# Reshaping a minibinder against tachylectin

The target is tachylectin from Streptacidiphilus jiangxiensis, possibly a single domain of it: MTQVTSTFDGTGDIFAVDGSGNLFRYHAPNYYGSQRTQIGTSWNTMSQIVGVGNTTGSGSDDIIAVDASTGILYRYTGPNYYGSQKVQIGTSWNTMTNLAAIPGNGTTDLLATNISTQNLYRYTGPNYSGSTATQVGNGW

The starting binder has 63 residues: SSSVNMTKKDFKKAAADLKKKFPGVKFMRSPGGGSNLTSEEMRAILRQMQNQALAVELEKKEN

In silico complex, binder last:
């Protein structure tokens, strides 16, 4: 797999993208390939994906993703994660790496490293606006 | 939702153990000594490292 992220919904499940851009959900604790579900294609266009659980109140898990070519951060809502359901929530996210979900106060927050400075920031969900960013580390 | 606080020492040990177990994996940068991360922040980074290892393991299983 080229990317793996936790679903962040308490199940221990993961989202995974293969070298062909196929998006799968694997089930904890063993992640057997025979039990995976393919939930998308063309996800190789995303430089990073992060499971953030249900951030929209929809009852389904969400995925945030950075489009590699544009730097746009999208939110995809489950259960099918169709491109027609995506919402642009940010720009210039191609300047960031090592995105990771973290529990917030009533939301899912995001850790991200600025590539140029190596500073680690925490963003408040569900939209991760730059105005919410707090530097929490350096040398990451 | 574990409430057990992870110390910086615990985090460094867990990260080192992952690197030892998965020597072929190119993990994200090592945690800097100058950061005062919370326990939750350290757990989030460790989980990301675990998922990097899992990506390699799933590639082997899927061949």
């Amino acid at each position: 797999m080229t990317q793996v992220t936790s679903t962040f919904d308490g199940t221990g499940d993961i989202f995974a993208v293969d070298g062909s851009g196929n998006l799968f959900r694997y089930h904890a604790p063993n992640y057997y390939g025979s039990q995976r579900t393919q939930i998308g294609t063309s996800w190789n266009t995303m430089s990073q994906i992060v499971g953030v659980g249900n951030t929209t109140g929809s009852g389904s898990d969400d995925i945030i993703a950075v489009d590699a070519s544009t730097g746009i951060l999208y939110r995809y809502t489950g259960p099918n994660y169709y491109g027609s359901q995506k919402v642009q929530i940010g720009t210039s996210w191609n300047t960031m790496t090592n995105l990771a979900a973290i529990p917030g106060n009533g939301t899912t927050d995001l850790l991200a490293t600025n590539i140029s400075t190596q500073n680690l920031y925490r963003y408040t969900g569900p939209n991760y606006s730059g105005s919410t960013a707090t530097q929490v580390g350096n040398g990451w | 939702s574990s409430s057990v606080n992870m110390t910086k020492k615990d985090f460094k040990k867990a990260a080192a153990d992952l690197k030892k177990k998965f020597p072929g994996v190119k993990f994200m940068r090592s945690p800097g000594g100058g950061s005062n991360l919370t326990s939750e922040e350290m757990r989030a980074i460790l989980r990301q490292m675990q998922n990097q290892a899992l990506a390699v393991e799933l590639e082997k299983k899927e061949n």

At one end of the site, a binder loop wraps around target Trp140. The binder's second helix runs from target Ile102, Leu111 and Arg122, past Asn98 and Ser6, to Met1, Tyr26 and Arg36. All structures and binding outcomes here are computational estimates, and none has been measured. Each mutant is compared with the parent sequence, meaning the best design so far.

## L37I+E40Q+E41N

What happens when a loop leucine becomes isoleucine and two glutamates lose their charge?

The mutant is expected to be a far weaker binder, and it cannot be placed reliably on the target. Removing binder Glu41's salt bridge to target Arg122 may contribute, as may disturbing the packing against target Trp140.

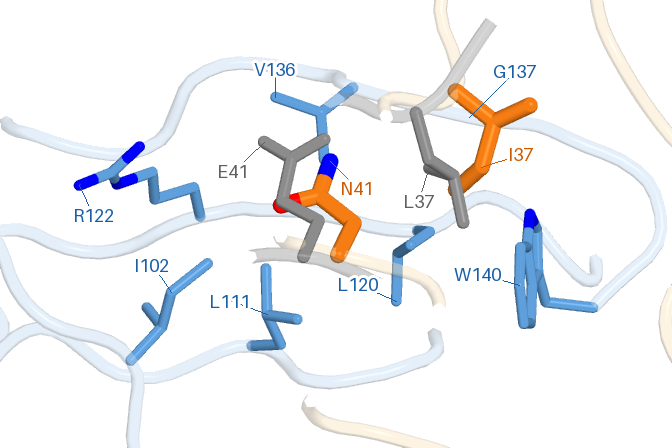
E41N and L37I near target Arg122 and Trp140, with old side chains gray, new ones orange and target residues blue. Each close-up shows one of several predicted models, with close polar atoms joined by dashes; only those that persist from model to model count as bonds in the text.

## R29K+E40D

Do two substitutions that preserve charge matter?

Yes, the model rates this mutant more likely to bind, and it becomes the parent sequence. Binder Lys29 trades arginine's packing against target Gln118 for a hydrogen bond to the Gly139 backbone, while Asp40 still rests on target Ile102. The binder's Gly34 backbone also gains a bond to target Asn138, so better loop anchoring may be responsible.

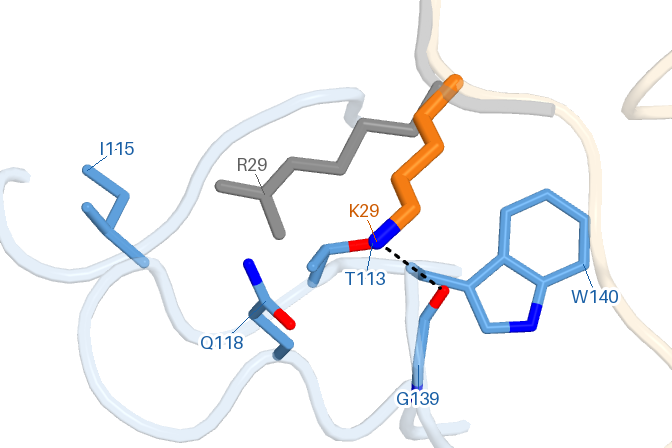
R29K beside target Gln118, Gly139 and Trp140.

## E41D+R47K

What about similar swaps at positions 41 and 47?

A weaker binder is expected. Binder Asp41 keeps the salt bridge to target Arg122 but no longer reaches Ile102 or Val136, and binder Ser35 loses its hydrogen bonds. Position 47 only grazes the target either way, which suggests that glutamate's length at 41 matters.

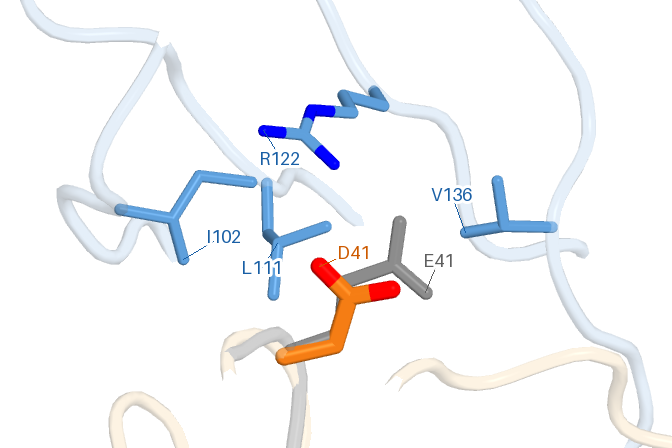
E41D among target Ile102, Leu111, Arg122 and Val136.

## D40Y+Q48Y+E62W

How does the helix take to three aromatic side chains?

By the model, it is much less likely to bind, and no dependable pose emerges. The rings may be too bulky, and tryptophan cannot reproduce binder Glu62's salt bridge to target Arg36.

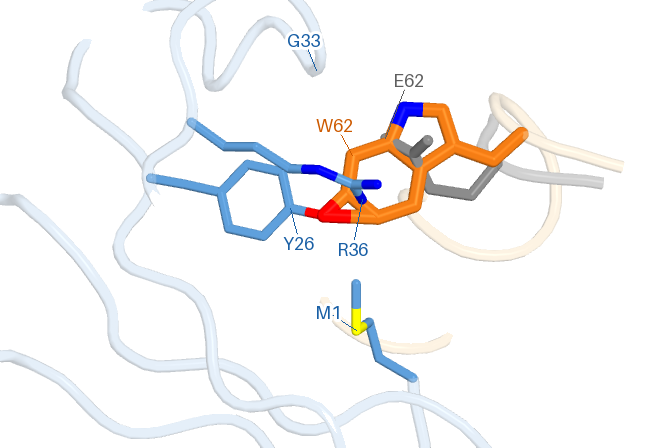
E62W near target Tyr26 and Arg36.

## R47Y+E59D+E62T

What follows from adding a tyrosine and shortening two side chains near the helix end?

This mutant is expected to bind more weakly. Binder Tyr47 gains a hydrogen bond to target Ser6 as binder Asn51 loses its own, and Asp59 keeps the bond to target Met1. Binder Thr62 gives up the links to target Tyr26 and Arg36, a plausible cost.

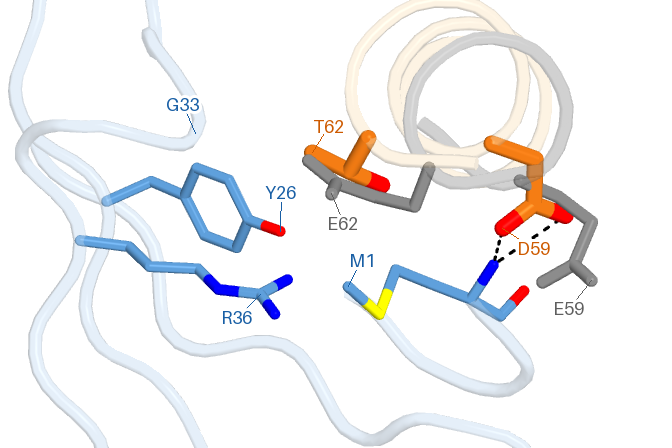
E62T and E59D near target Met1, Tyr26 and Arg36.

## I45V

Does removing one carbon at position 45 make a difference?

The mutant is about as likely to bind, by the model, and is not kept. Valine loses target Leu111 but still meets Trp140, so that extra reach seems dispensable.

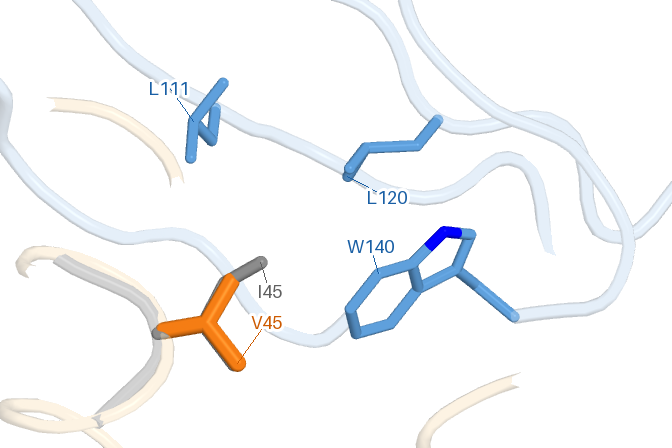
I45V beside target Leu111, Leu120 and Trp140.

## G34P+S35D+Q50R

What if the loop gains proline and aspartate, and the helix an arginine?

The expected result is a much weaker binder, with no trustworthy pose. Binder Gly34 and Ser35 both hydrogen-bond to target Asn138 in the parent sequence, whereas Gln50 has no lasting contact. Rigid proline may distort the loop, though its effect is not isolated.

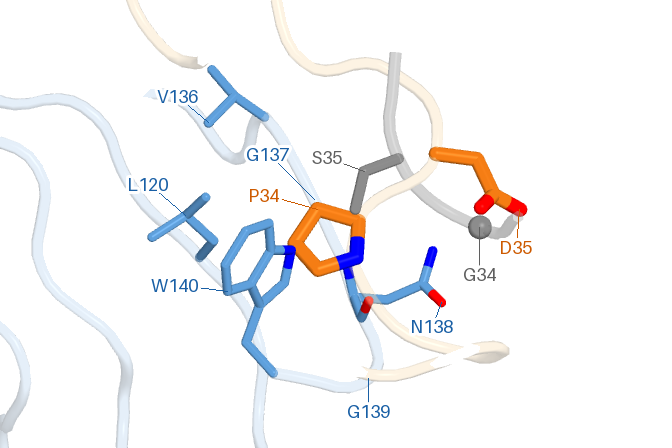
S35D and G34P overlaid on the parent's pose, near target Asn138 and Trp140.

## Q48K

How does lysine compare with glutamine in the middle of the helix?

It is expected to make a stronger binder and is carried forward. Binder Lys48 loses the hydrogen bond to the target's Asn98 backbone, keeps the one to Leu99, and lies against Asn98, Leu99 and Ala100. Its long, flexible chain may suit a spot offering both packing and a backbone carbonyl. Binder Leu54 also gains contact with target Val4.

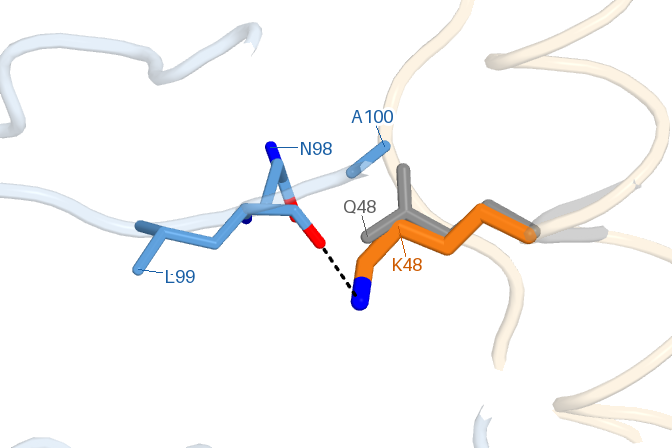
Q48K beside target Asn98, Leu99 and Ala100.

## E59R

What does reversing the charge at position 59 do?

Binding becomes less likely, by the model. Binder Glu59 hydrogen-bonds to the backbone of target Met1, which arginine only brushes. Binder Leu54 also leaves target Val4, suggesting a looser helix end.

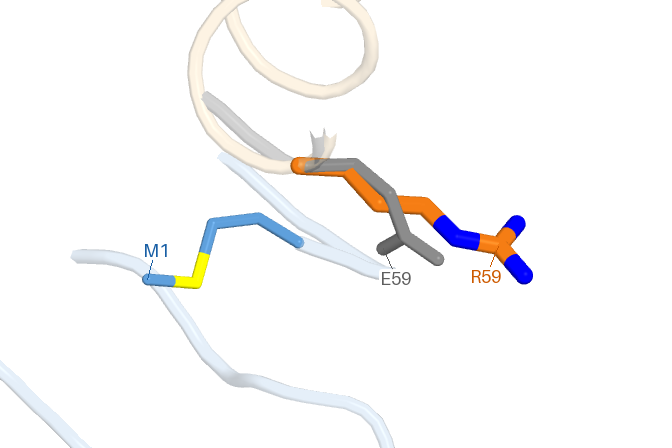
E59R beside target Met1.

## S35D+I45V+E59K

How do a loop aspartate, a valine and a lysine fare together?

They are expected to give a weaker binder. Binder Asp35 adds contacts with target Gly137 and Asn138, and Val45 stays on target Trp140, but Lys59 loses the bond to target Met1. That loss echoes E59R and is the likeliest cause.

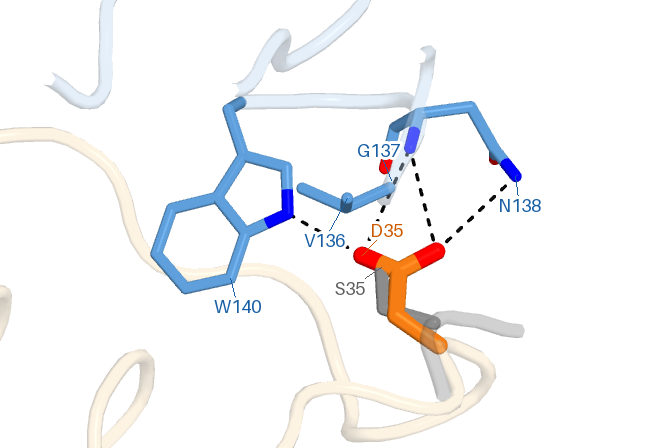
S35D near target Gly137, Asn138 and Trp140.

## A44L

What happens when alanine 44 grows into leucine?

The model finds the mutant far less likely to bind. Alanine lightly touches target Ala100, Ala101, Ile102 and Leu111, while leucine presses against Ile102. The contacts do not explain so large a drop, though crowding beneath the helix is possible.

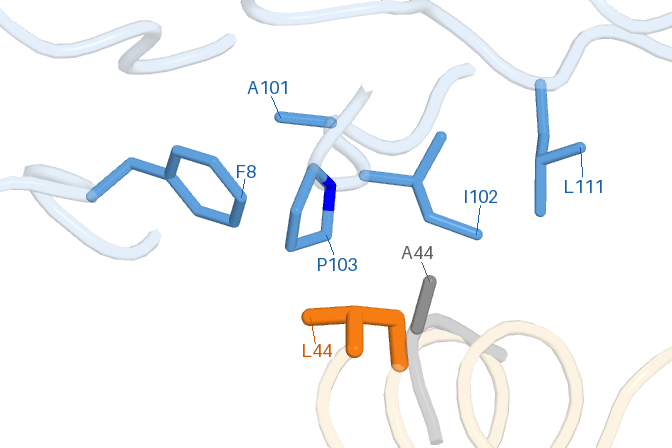
A44L among target Ala101, Ile102 and Leu111.

## S30V+S35D+N51L

What if the loop aspartate comes with two hydrophobic substitutions?

A stronger binder is expected, and all three enter the parent sequence. Binder Val30 stays against target Trp140, while Asp35 adds packing on target Gly137 and a bond to the Asn138 side chain. Binder Leu51 exchanges a hydrogen bond to target Ser6 for packing along Val4, Thr5 and Ser6. The credit cannot be assigned to any one change.

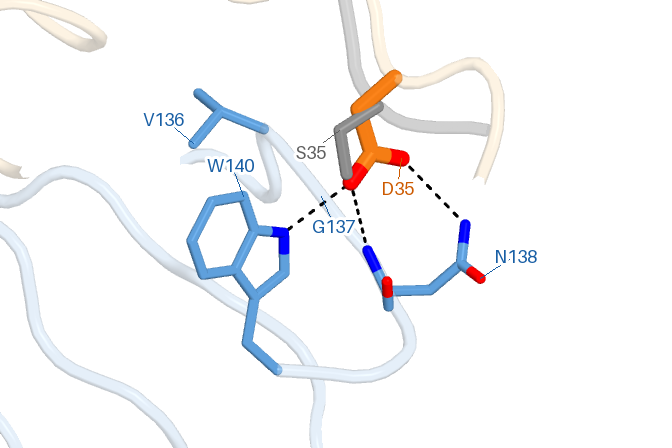
S35D beside target Val136, Gly137, Asn138 and Trp140.

## F22Y

Does a hydroxyl on binder Phe22 change anything?

Expected binding is much the same, and phenylalanine stays. Neither ring makes lasting contact with the target.

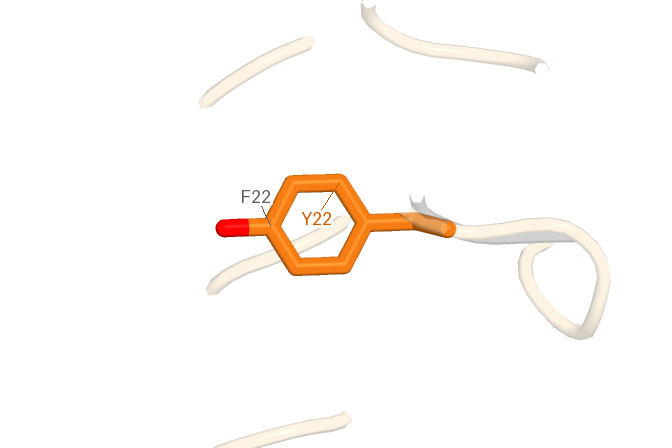
F22Y, with no target residue close enough to draw.

## A15V+E59R+K61R

How do two arginines near the binder's end combine with a valine in the first helix?

The model sees little change in the likelihood of binding, so the parent sequence stands. Binder Val15 makes no steady contact, Arg59 loses the bond to target Met1, and Arg61 gains one to the target's Asn30 backbone. The gain may offset the loss, or this parent may depend less on Glu59.

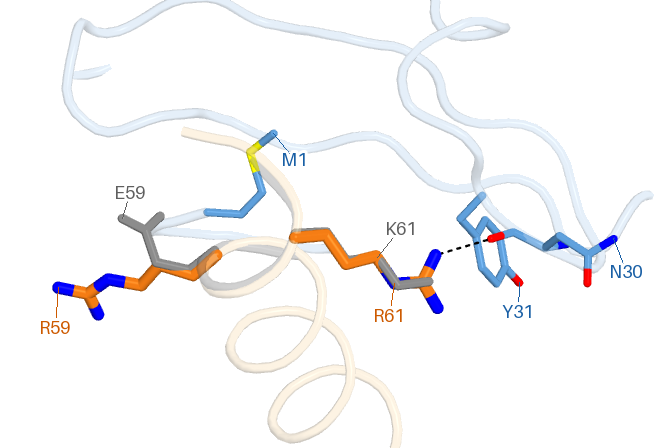
K61R and E59R near target Met1, Asn30 and Tyr31.

## I45Y+E59W

What do large rings do at positions 45 and 59?

A far weaker binder is expected. Binder Tyr45 reaches beyond target Trp140 to Asn98, Ala100, Leu111 and Leu120, yet binder Val30, Pro31 and Asp35 each lose a contact, perhaps because the ring displaces the loop. Binder Trp59 also forfeits the bond to target Met1.

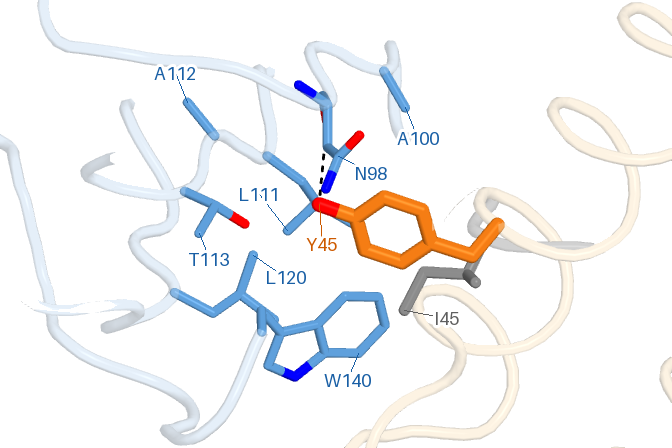
I45Y among target Asn98, Leu111, Leu120 and Trp140.

## A44G+I45S+L51E

What happens when three helix positions become less hydrophobic?

The mutant is expected to bind about as well, and is not adopted. Binder Gly44 only skims target Ile102, but Ser45 still meets target Trp140. Binder Glu51 keeps packing on target Val4 and Thr5 and bonds to the Ser6 backbone, which may balance the packing lost around Ile102.

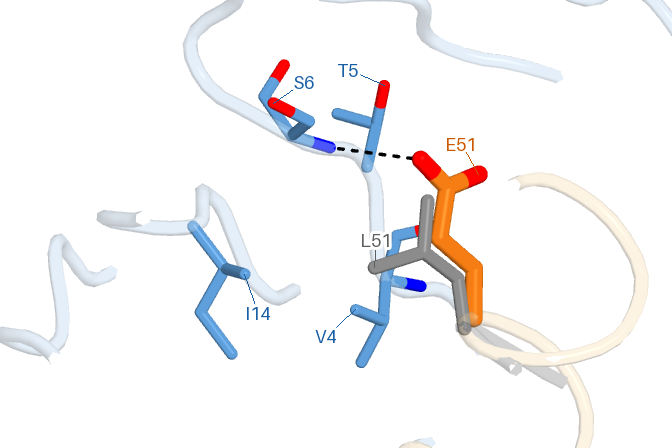
L51E beside target Val4, Thr5 and Ser6.

## K61R

What does arginine at 61 contribute alone?

By the model, binding is about equally likely, and lysine remains. Arginine turns a glancing contact with target Asn30 into a backbone hydrogen bond, which apparently adds little.

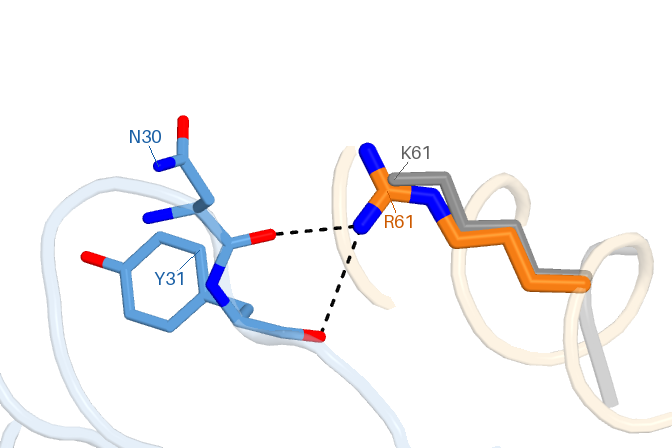
K61R near target Asn30 and Tyr31.

## D35S

What if position 35 returns to serine?

Expected strength hardly moves, and aspartate is retained. Serine still bonds to target Trp140 and the Asn138 backbone, and binder Gly34 regains its bond to Asn138. The earlier gain therefore probably owes more to S30V, N51L or both.

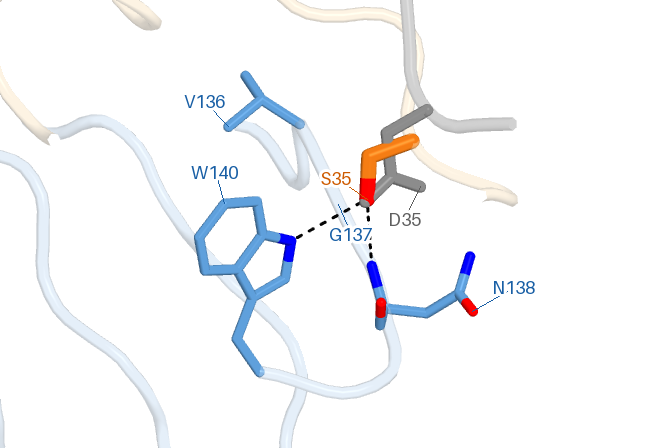
D35S near target Gly137, Asn138 and Trp140.

## D35N+L37D+D40N

What comes of neutralizing two aspartates and placing another at position 37?

The mutant is much less likely to bind, by the model. Binder Asp37 forms hydrogen bonds with target Val136, Gly137 and Trp140, but Asn35 and Asn40 scarcely reach the target, and binder Val30 leaves Trp140. A charge may be costly where leucine supplies nonpolar packing.

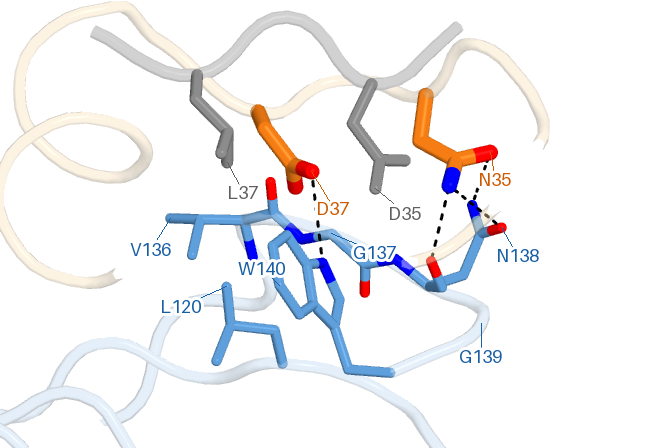
L37D and D35N near target Val136, Gly137, Asn138 and Trp140.

## The resulting design

The best design carries R29K+S30V+S35D+E40D+Q48K+N51L. Its interface is confidently predicted, and it is expected to be a far stronger binder than the start.

Its sequence is: SSSVNMTKKDFKKAAADLKKKFPGVKFMKVPGGGDNLTSDEMRAILRKMQLQALAVELEKKEN

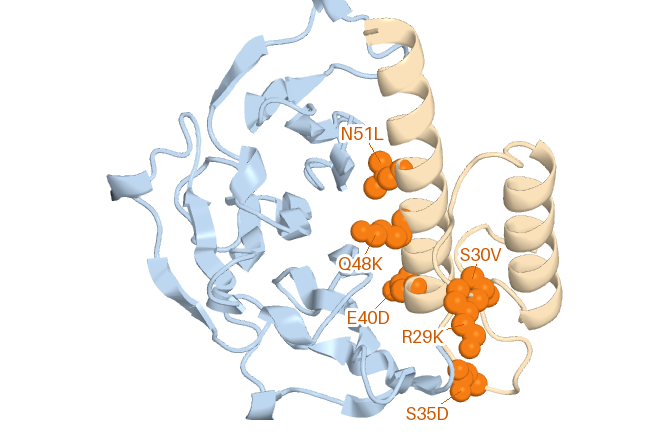
The whole complex, with the target pale blue, the binder pale orange and the substituted side chains as orange spheres.

## What does this target want from a binder?

The predictions favor a loop that surrounds target Trp140 with binder Met28, Lys29, Val30, Pro31 and Leu37, while aspartate or serine at 35 hydrogen-bonds to target Asn138 and Trp140.

Along the binder helix, they favor glutamate at 41 to reach target Arg122 and its hydrophobic neighbors, a small residue at 44, a modest one at 45, and lysine at 48 against the target's Leu99 backbone. Position 51 appears to want packing along target Val4 and Thr5, which leucine supplies, as does glutamate in one combination. Binder Glu59 and Glu62 tie the helix end to target Met1, Tyr26 and Arg36.

Leucine at 44 is disfavored on its own, as is arginine at 59, although one combination tolerates the latter. Proline at 34, aspartate at 37, shorter side chains at 41 or 62, and aromatic rings on the helix's contact face also look risky, though they appear only alongside other substitutions. Extra contacts alone do not ensure better predicted binding.